Nanobody design against the probable chemoreceptor glutamine deamidase CheD

This site on CheD, a protein from unclassified Spirochaetota, posed a mixed chemical problem: one nanobody had to accommodate charged side chains, hydrophobic patches and the polar backbone of several loops. All structures and binding outcomes described here were computational predictions, and none was measured.

Target sequence (possibly a single domain): MAFELINVGIADYGVSRSPDILRTILGSCVGICIYDPQSKIGGLSHIMLPTSKREYVNIRKYADTAIPAMLLDMEKMGCSRNSLIAKITGGATMFKHTENSLMGDIGKNNITTVRKILTNLGIKIVAEDVGGDYGRTIDFYLETGEVKIKTIGKETKII

Starting nanobody: EVQLVESGGGVVQPGRSLRLSCAASGFTLDDYVMHWVRQAPGKGLEWIGNIIDPDYLNYNPSLKSLVTISRDDSTNTLYLQMNSLRAEDTAIYYCARDDGGFLYFGYLKLSAYWGKGTLVTVSS

A model of the two together, with the target as the first chain:
């Protein structure tokens, strides 16, 4: 059976099932990979900011609105809430070039909020590759639940 | 089709102010990180700043007192206000859409859509 490579853009999420691959590119933004190993259904969310501050916004841009929306779509595909695990990556602090402290906390704030949301939803985070000062390209393999992480100048990592 | 069109450049006397515009089409500004970048004659690219949403703006510390970034979501237009212009502010000014949310200028070159730029010449 042929797989589809599904690109998930900034401020968006995608859901699919085995054997598809969900891909995104991350800097200070966070990629949230949620997977049901039983059904092999998964979702990848690429959030920009931790929480929504405005009433009329793109709900996929913010962790606190994107994660619940993605879970609902995964449940519509037939996944079991009880079986879900999560892997998170991204959240880099990309200030090294400018020495600008005003830019330094977005990645950390995203990670902190995502951890809190997943904990409150009862979804166990089984792996992380977060922080640093570099970009990441990730491939989330729904066949296996593995997340392959490519970073310029580093060996490919699987979590 | 994604398009970014800068305008508002021209010749301006030192000490004056100038507002540049970047009209965006084919996407919603609020869904992306938007940057202003400039290139002075014979120099490399210099990052000016970005906007993620109205509450999250970042500036190059060396330019922070001289520039203000804003946008109007109803017209899908990004702005750069420049004050107290000097001869060294002569440059081509570009807006760029950051598809990866990198916020780091080095990665911006690899994953961004760029406008064609607008020339600002600061001269007596």
């Amino acid at each position: 059976m042929a797989f589809e490579l599904i690109n998930v853009g900034i401020a968006d999420y995608g859901v699919s099932r085995s054997p598809d691959i969900l891909r995104t590119i991350l800097g200070s933004c966070v990629g949230i990979c949620i997977y049901d190993p039983q059904s092999k259904i998964g979702g990848l969310s690429h959030i920009m900011l931790p929480t929504s501050k405005r009433e009329y916004v793109n709900i996929r841009k913010y962790a606190d609105t994107a994660i619940p929306a993605m879970l609902l779509d995964m449940e519509k595909m037939g996944c079991s809430r009880n079986s879900l695990i999560a892997k998170i990556t991204g959240g880099a602090t990309m200030f090294k070039h400018t020495e600008n402290s005003l830019m330094g906390d977005i990645g950390k704030n995203n990670i902190t909020t995502v951890r809190k949301i997943l904990t409150n939803l009862g979804i166990k985070i089984v792996a992380e590759d977060v922080g640093g000062d570099y970009g990441r390209t990730i491939d989330f393999y729904l066949e296996t639940g593995e997340v392959k992480i490519k970073t310029i100048g580093k060996e490919t990592k699987i979590i | 089709e994604v398009q970014l069109v800068e305008s508002g450049g021209g010749v301006v006397q030192p000490g004056r102010s100038l507002r540049l515009s970047c009209a965006a089409s084919g996407f919603t500004l609020d869904d992306y990180v938007m940057h202003w970048v400039r290139q002075a004659p014979g120099k490399g690219l210099e990052w000016i700043g970005n906007i993620i949403d109205p509450d999250y703006l970042n500036y190059n510390p060396s330019l922070k007192s001289l520039v203000t970034i804003s946008r109007d979501d109803s017209t899908n237009t990004l702005y750069l206000q420049m004050n107290s212009l000097r001869a060294e502010d002569t440059a081509i000014y570009y807006c760029a859409r950051d598809d990866g949310g990198f916020l780091y200028f080095g990665y911006l070159k690899l994953s961004a859509y760029w406008g064609k730029g607008t020339l600002v010449t600061v001269s007596s």

Numbering ran sequentially along each chain, without an antibody scheme. Each step edited the current lead, initially the starting nanobody, and edits were carried forward only where stated.

Step 1. Phenylalanine 102 to tryptophan and tyrosine 104 to glycine, both in CDR3, were predicted to be tolerated, leaving the current lead in place. Phe102 had rested against target Ile25, Leu26, Gly27 and Gly135, whereas the larger indole lay against target Ser28 and Phe95, perhaps an even trade. Position 104 stayed peripheral.

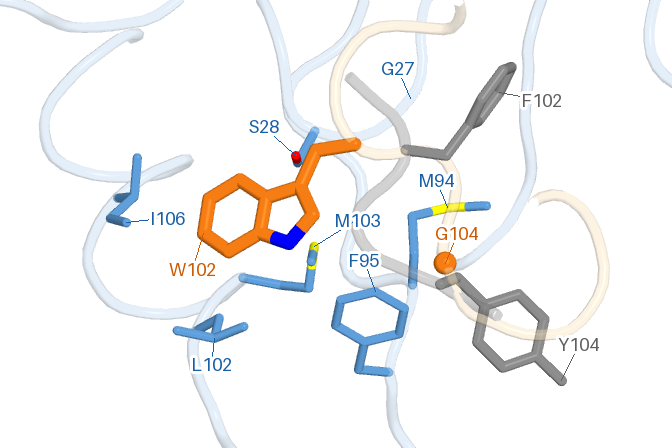
Phenylalanine 102 to tryptophan and tyrosine 104 to glycine near target Ser28 and Phe95, with old side chains gray, new ones orange and target residues blue. The close-ups each come from a single predicted structure, whose polar contacts are dashed; only those that persist from model to model count as bonds in the text.

Step 2. Aspartate 31 to asparagine in CDR1, with aspartate 99 to glutamate, phenylalanine 105 to isoleucine and lysine 109 to glutamate in CDR3, performed about level in silico. The amide at 31 hydrogen-bonded to target Asn58 as the acid had, suggesting that charge was unnecessary there. Glu99 only grazed the target, and positions 105 and 109 made no lasting contact.

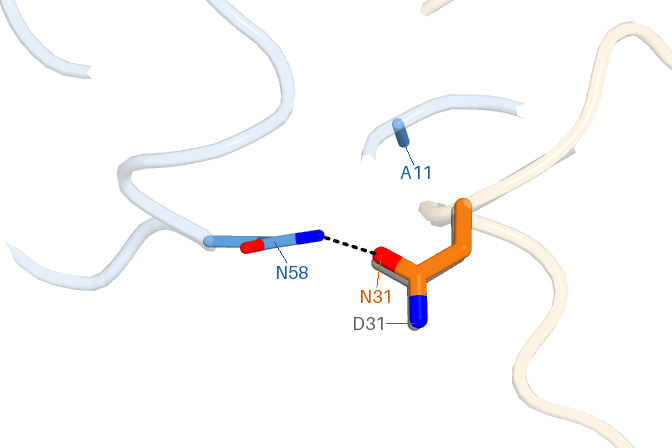
Aspartate 31 to asparagine beside target Ala11 and Asn58.

Step 3. Leucine 29 to phenylalanine in CDR1, with glycine 101 to aspartate, glycine 106 to leucine and leucine 110 to glutamate in CDR3, was predicted to be severely damaging. The variant could not be placed reliably. Of the replaced residues, only Gly101 had steadily engaged the target, bonding backbone to backbone with its Ser28, so a carboxylate there may have disrupted the close fit.

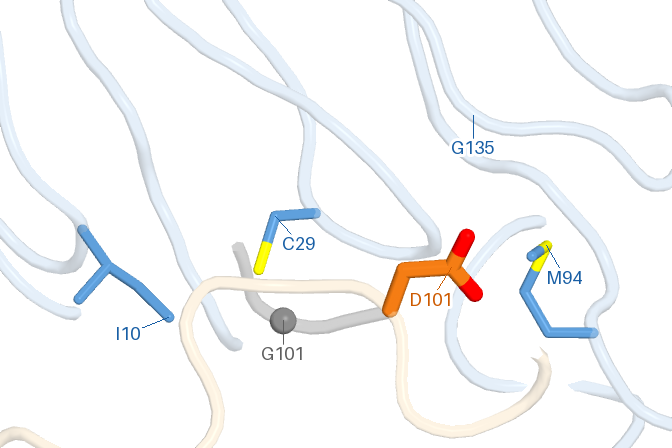
Glycine 101 to aspartate, laid onto the earlier pose near target Cys29 and Met94.

Step 4. With aspartate 99 to glycine and leucine 110 to lysine in CDR3, the nanobody underperformed in silico. Its binding geometry became uncertain. Asp99 had only brushed target Ile10 and Leu110 had no stable partner, so the contacts did not explain the loss.

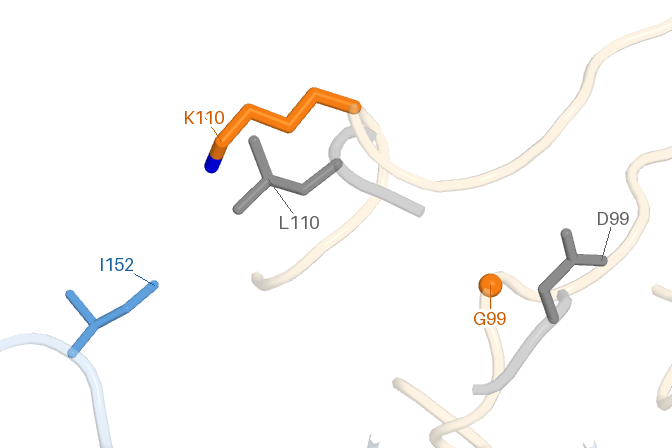
Aspartate 99 to glycine and leucine 110 to lysine, with target Ile152.

Step 5. Aspartate 99 to tryptophan and glycine 100 to leucine were predicted to be damaging. Both new CDR3 side chains leaned on target Ile25, and position 100 kept its backbone bond to target Gly27. However, binder Phe102 lost target Ile25 and Leu26, suggesting that the added bulk displaced existing packing.

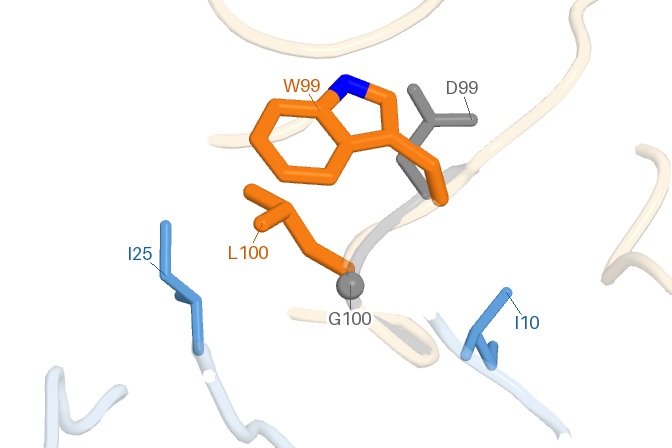
Aspartate 99 to tryptophan and glycine 100 to leucine near target Ile10 and Ile25.

Step 6. A variant combining aspartate 31 to asparagine, glycine 100 to alanine, leucine 103 to threonine and tyrosine 104 to proline outperformed in silico and became the current lead. In CDR3, Ala100 added contact with target Ile25 while keeping the backbone bond to target Gly27, and Thr103 settled against target Met94 and Phe95. Asn31 preserved its position's hydrogen bond, and Pro104 had no steady partner. A methyl group plausibly supplied packing without crowding, though no edit was isolated.

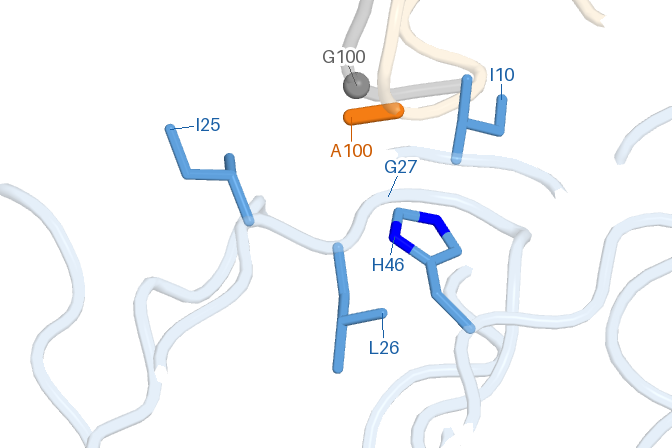
Glycine 100 to alanine beside target Ile25, Leu26 and Gly27.

Step 7. Aspartate 53 to leucine in CDR2 and alanine 100 to glutamine in CDR3 underperformed heavily in silico. No dependable complex emerged. Leucine could not reproduce the hydrogen bond from Asp53 to target Tyr62, and glutamine may have been too large beside target Ile25.

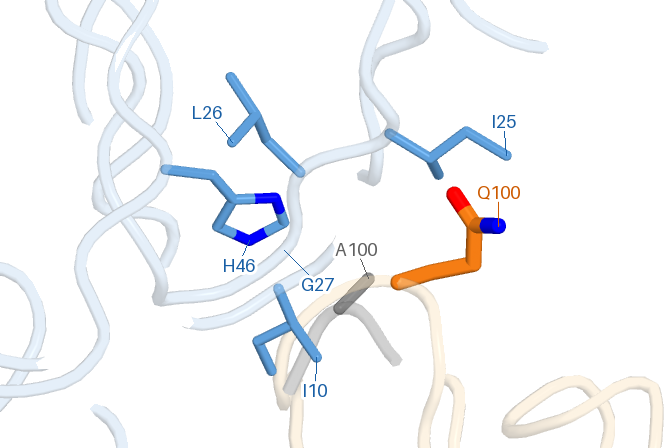
Alanine 100 to glutamine, laid onto the earlier pose near target Ile25 and Gly27.

Step 8. Aspartate 55 to glutamate in CDR2 and aspartate 99 to valine in CDR3 were predicted to be damaging. The longer Glu55 reached target Lys53, and Val99 kept the same glancing contacts. Binder Asn58 lost its hydrogen bond to the backbone of target Met103, but the contacts offered no clear cause.

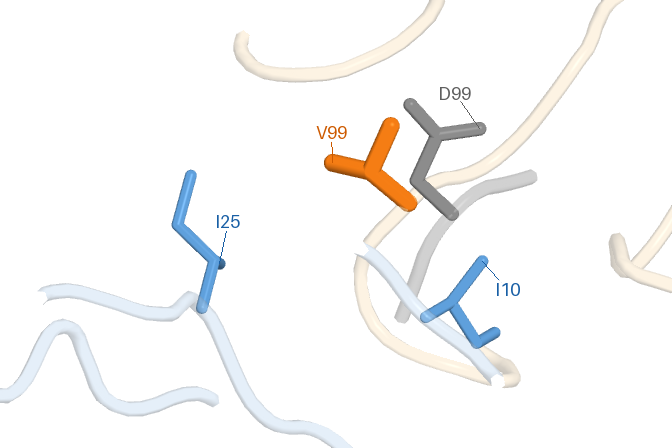
Aspartate 99 to valine near target Ile10 and Ile25.

Step 9. In CDR1, tyrosine 32 to isoleucine and valine 33 to methionine were predicted to be tolerated, but were not kept. Losing the ring loosened contact with target Ile10, while Met33 reached target Met48 and Asp53 gained a salt bridge to target Lys61, possibly compensating. Binder Asn58 again lost its bond, this time without a net cost.

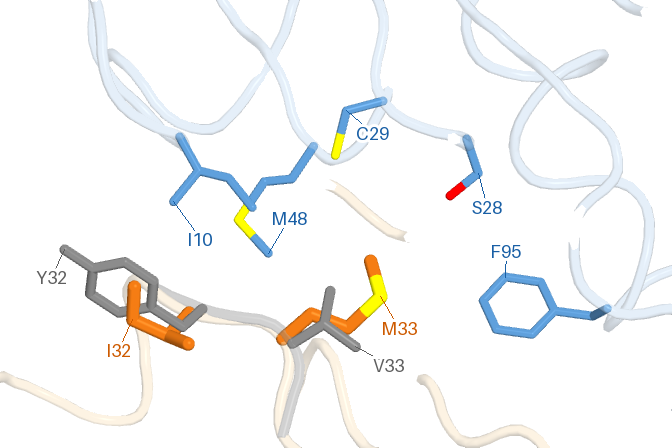
Tyrosine 32 to isoleucine and valine 33 to methionine near target Ile10 and Met48.

Step 10. Asparagine 58 to glutamine in CDR2 and phenylalanine 105 to isoleucine in CDR3 were predicted to be advantageous, and both joined the current lead. Gln58 gave up the packing and hydrogen bonding at target Leu102 and Met103, only skimming target Ile106, and position 105 still lacked a steady partner. The benefit may have been indirect, since binder Phe102 gained contact with target Ser28 and Ile106.

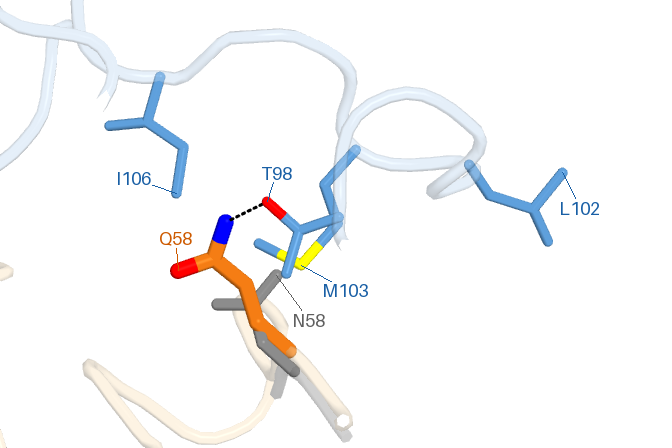
Asparagine 58 to glutamine near target Thr98, Met103 and Ile106.

Step 11. Proline 54 to alanine and tyrosine 56 to leucine, both in CDR2, underperformed in silico. Ala54 lost proline's contact with target Arg54, and Leu56 retained target Leu49 and Met103 but no longer reached target Ile106. Binder Ile52 also lost its backbone bond to target Lys61, suggesting that one or both rings had helped seat the loop.

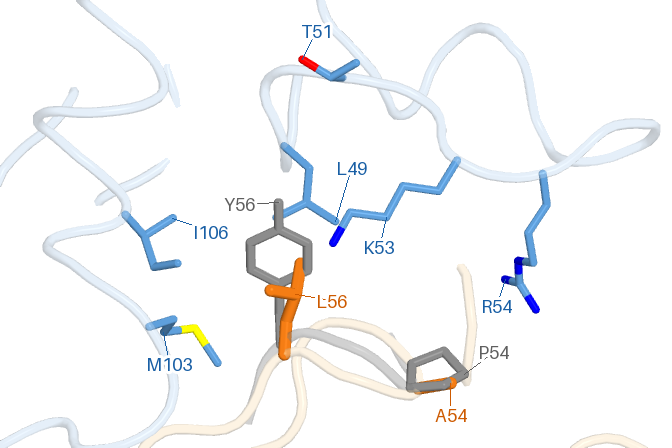
Proline 54 to alanine and tyrosine 56 to leucine near target Leu49, Arg54 and Ile106.

Step 12. Valine 33 to threonine in CDR1 and proline 104 to aspartate in CDR3 outperformed in silico and were carried forward. Both polar replacements touched the target only lightly, and binder Phe102 lost its recent gains. However, Ile52 now met target Ile106, framework Asp73 paired with target Arg54, and Ala100 added a backbone bond to target Ser28. The gain seemed to come from a resettling of the wider interface.

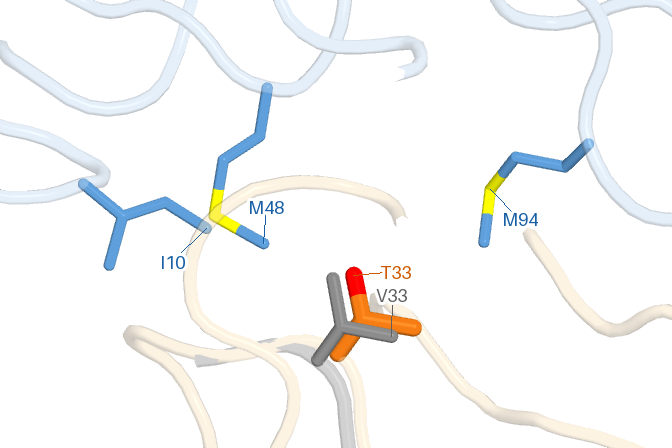
Valine 33 to threonine near target Ile10, Met48 and Met94.

Step 13. Proline 54 to glutamine in CDR2 and phenylalanine 102 to leucine in CDR3 were predicted to be damaging. Gln54 hydrogen-bonded to target Arg54, but Asp30 and Asp53 lost their salt bridges to that arginine, and Ile52 lost its backbone bond. Position 102 stayed marginal. Proline's rigidity may have organized the surrounding polar network.

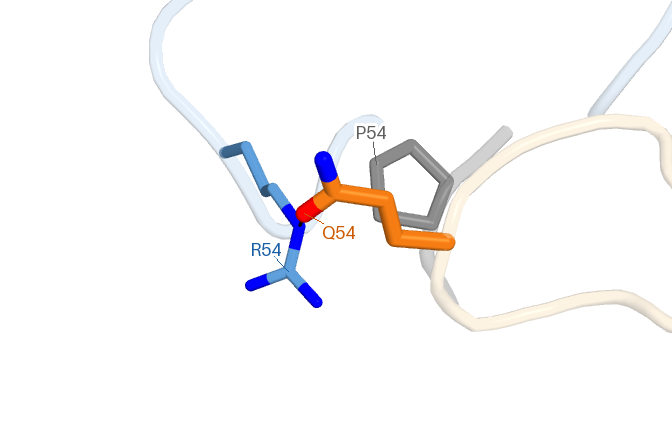
Proline 54 to glutamine beside target Arg54.

Step 14. With aspartate 30 to lysine in CDR1 and proline 54 to alanine in CDR2, the design underperformed in silico. Lys30 kept the backbone bond to target Lys61 but forfeited the salt bridges to target Arg54 and Lys61, as expected from a charge reversal. Ala54 and Asp53 also lost their hold on target Arg54, so either edit could have contributed.

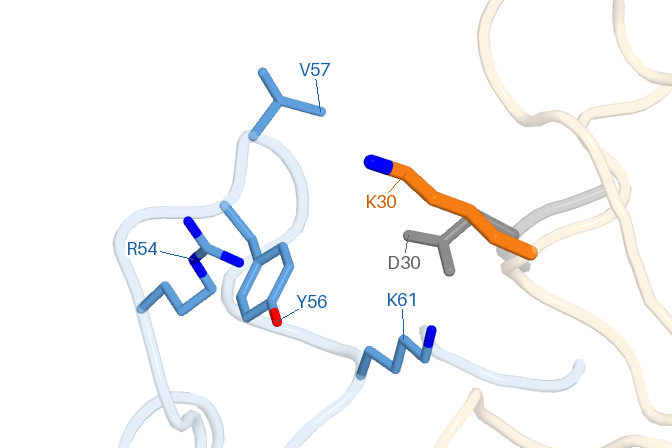
Aspartate 30 to lysine near target Arg54 and Lys61.

Step 15. Aspartate 55 to asparagine and tyrosine 56 to histidine in CDR2, with aspartate 98 to serine and glycine 101 to asparagine in CDR3, were predicted to be strongly damaging. His56 kept tyrosine's partners, and positions 55 and 98 had been marginal. Asn101 still hydrogen-bonded to target Ser28, but no longer backbone to backbone. Binder His35 and Trp47 lost target Phe95 and Thr98 respectively, suggesting a wider disturbance.

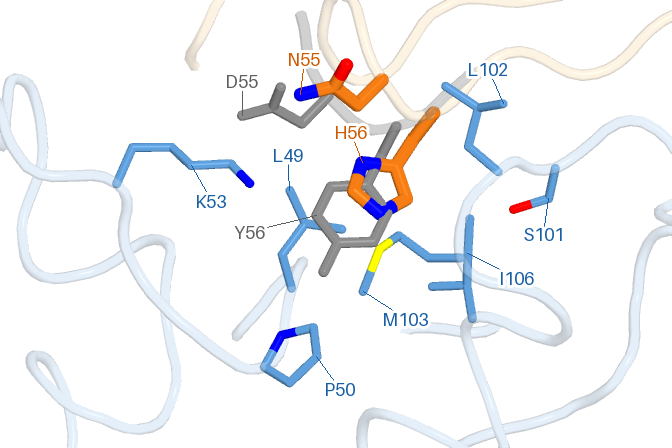
Aspartate 55 to asparagine and tyrosine 56 to histidine near target Leu49, Lys53 and Met103.

Step 16. Threonine 33 to serine in CDR1 and phenylalanine 102 to glutamate in CDR3 underperformed in silico. Ser33 remained peripheral and Glu102 gained a hydrogen bond to target Ser28, but binder Ile52, Gln58 and Asp73 all lost interactions. Placing a charge near the hydrophobic target Met94 and Phe95 may have been costly.

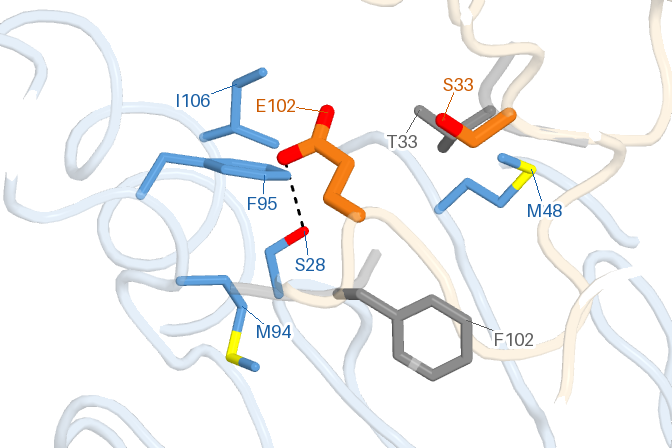
Threonine 33 to serine and phenylalanine 102 to glutamate near target Ser28, Met94 and Phe95.

Step 17. Aspartate 30 to tyrosine and tyrosine 32 to methionine in CDR1, with alanine 100 to glutamine and glycine 101 to methionine in CDR3, underperformed by a wide margin in silico. Met32 retained target Ile10, and Met101 added packing that included target Met48 and Met94. Yet Tyr30 lost the salt bridges, and Gln100 lost backbone bonds to target Ser28 and Cys29. Extra hydrophobic contact apparently could not replace these polar interactions.

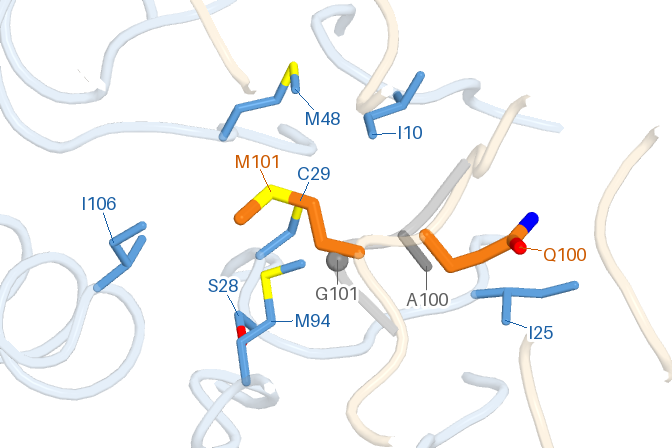
Alanine 100 to glutamine and glycine 101 to methionine near target Ile25, Ser28 and Cys29.

The best design came from step 12 and far outperformed the start in silico, with a confidently predicted interface. It carried Asn31, Thr33, Gln58, Ala100, Thr103, Asp104 and Ile105.

Final nanobody: EVQLVESGGGVVQPGRSLRLSCAASGFTLDNYTMHWVRQAPGKGLEWIGNIIDPDYLQYNPSLKSLVTISRDDSTNTLYLQMNSLRAEDTAIYYCARDDAGFTDIGYLKLSAYWGKGTLVTVSS

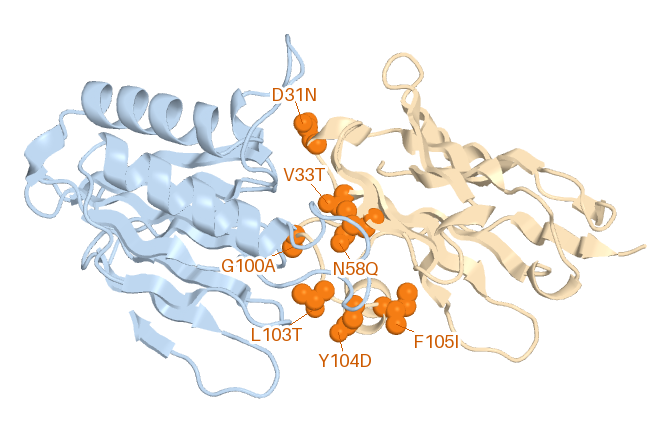
The final complex, with the target pale blue, the nanobody pale orange and side chains that differ from the start as orange spheres.

Because edits always came in groups, preferences at single positions remained inferences. The predictions favored small residues where CDR3 paired with the backbone of target Gly27 to Cys29: alanine at 100 and glycine at 101. Every variant with something larger at either position underperformed. At the target's basic Arg54 and Lys61, they favored acidic binder residues at 30 and 53, supported by Asp73 and a rigid Pro54.

The target's hydrophobic surface was best served by binder Ile52 and Tyr56 over target Leu49 and Ile106, with the unedited His35, Trp47 and Leu108 around target Phe95. An acid at binder position 99 and an aromatic ring at 102 also appeared preferable, although their final contacts did not show why. The predictions argued against crowding 100 and 101, removing the acids at 30 and 53, replacing Pro54 or Tyr56, and adding packing at the expense of backbone hydrogen bonds.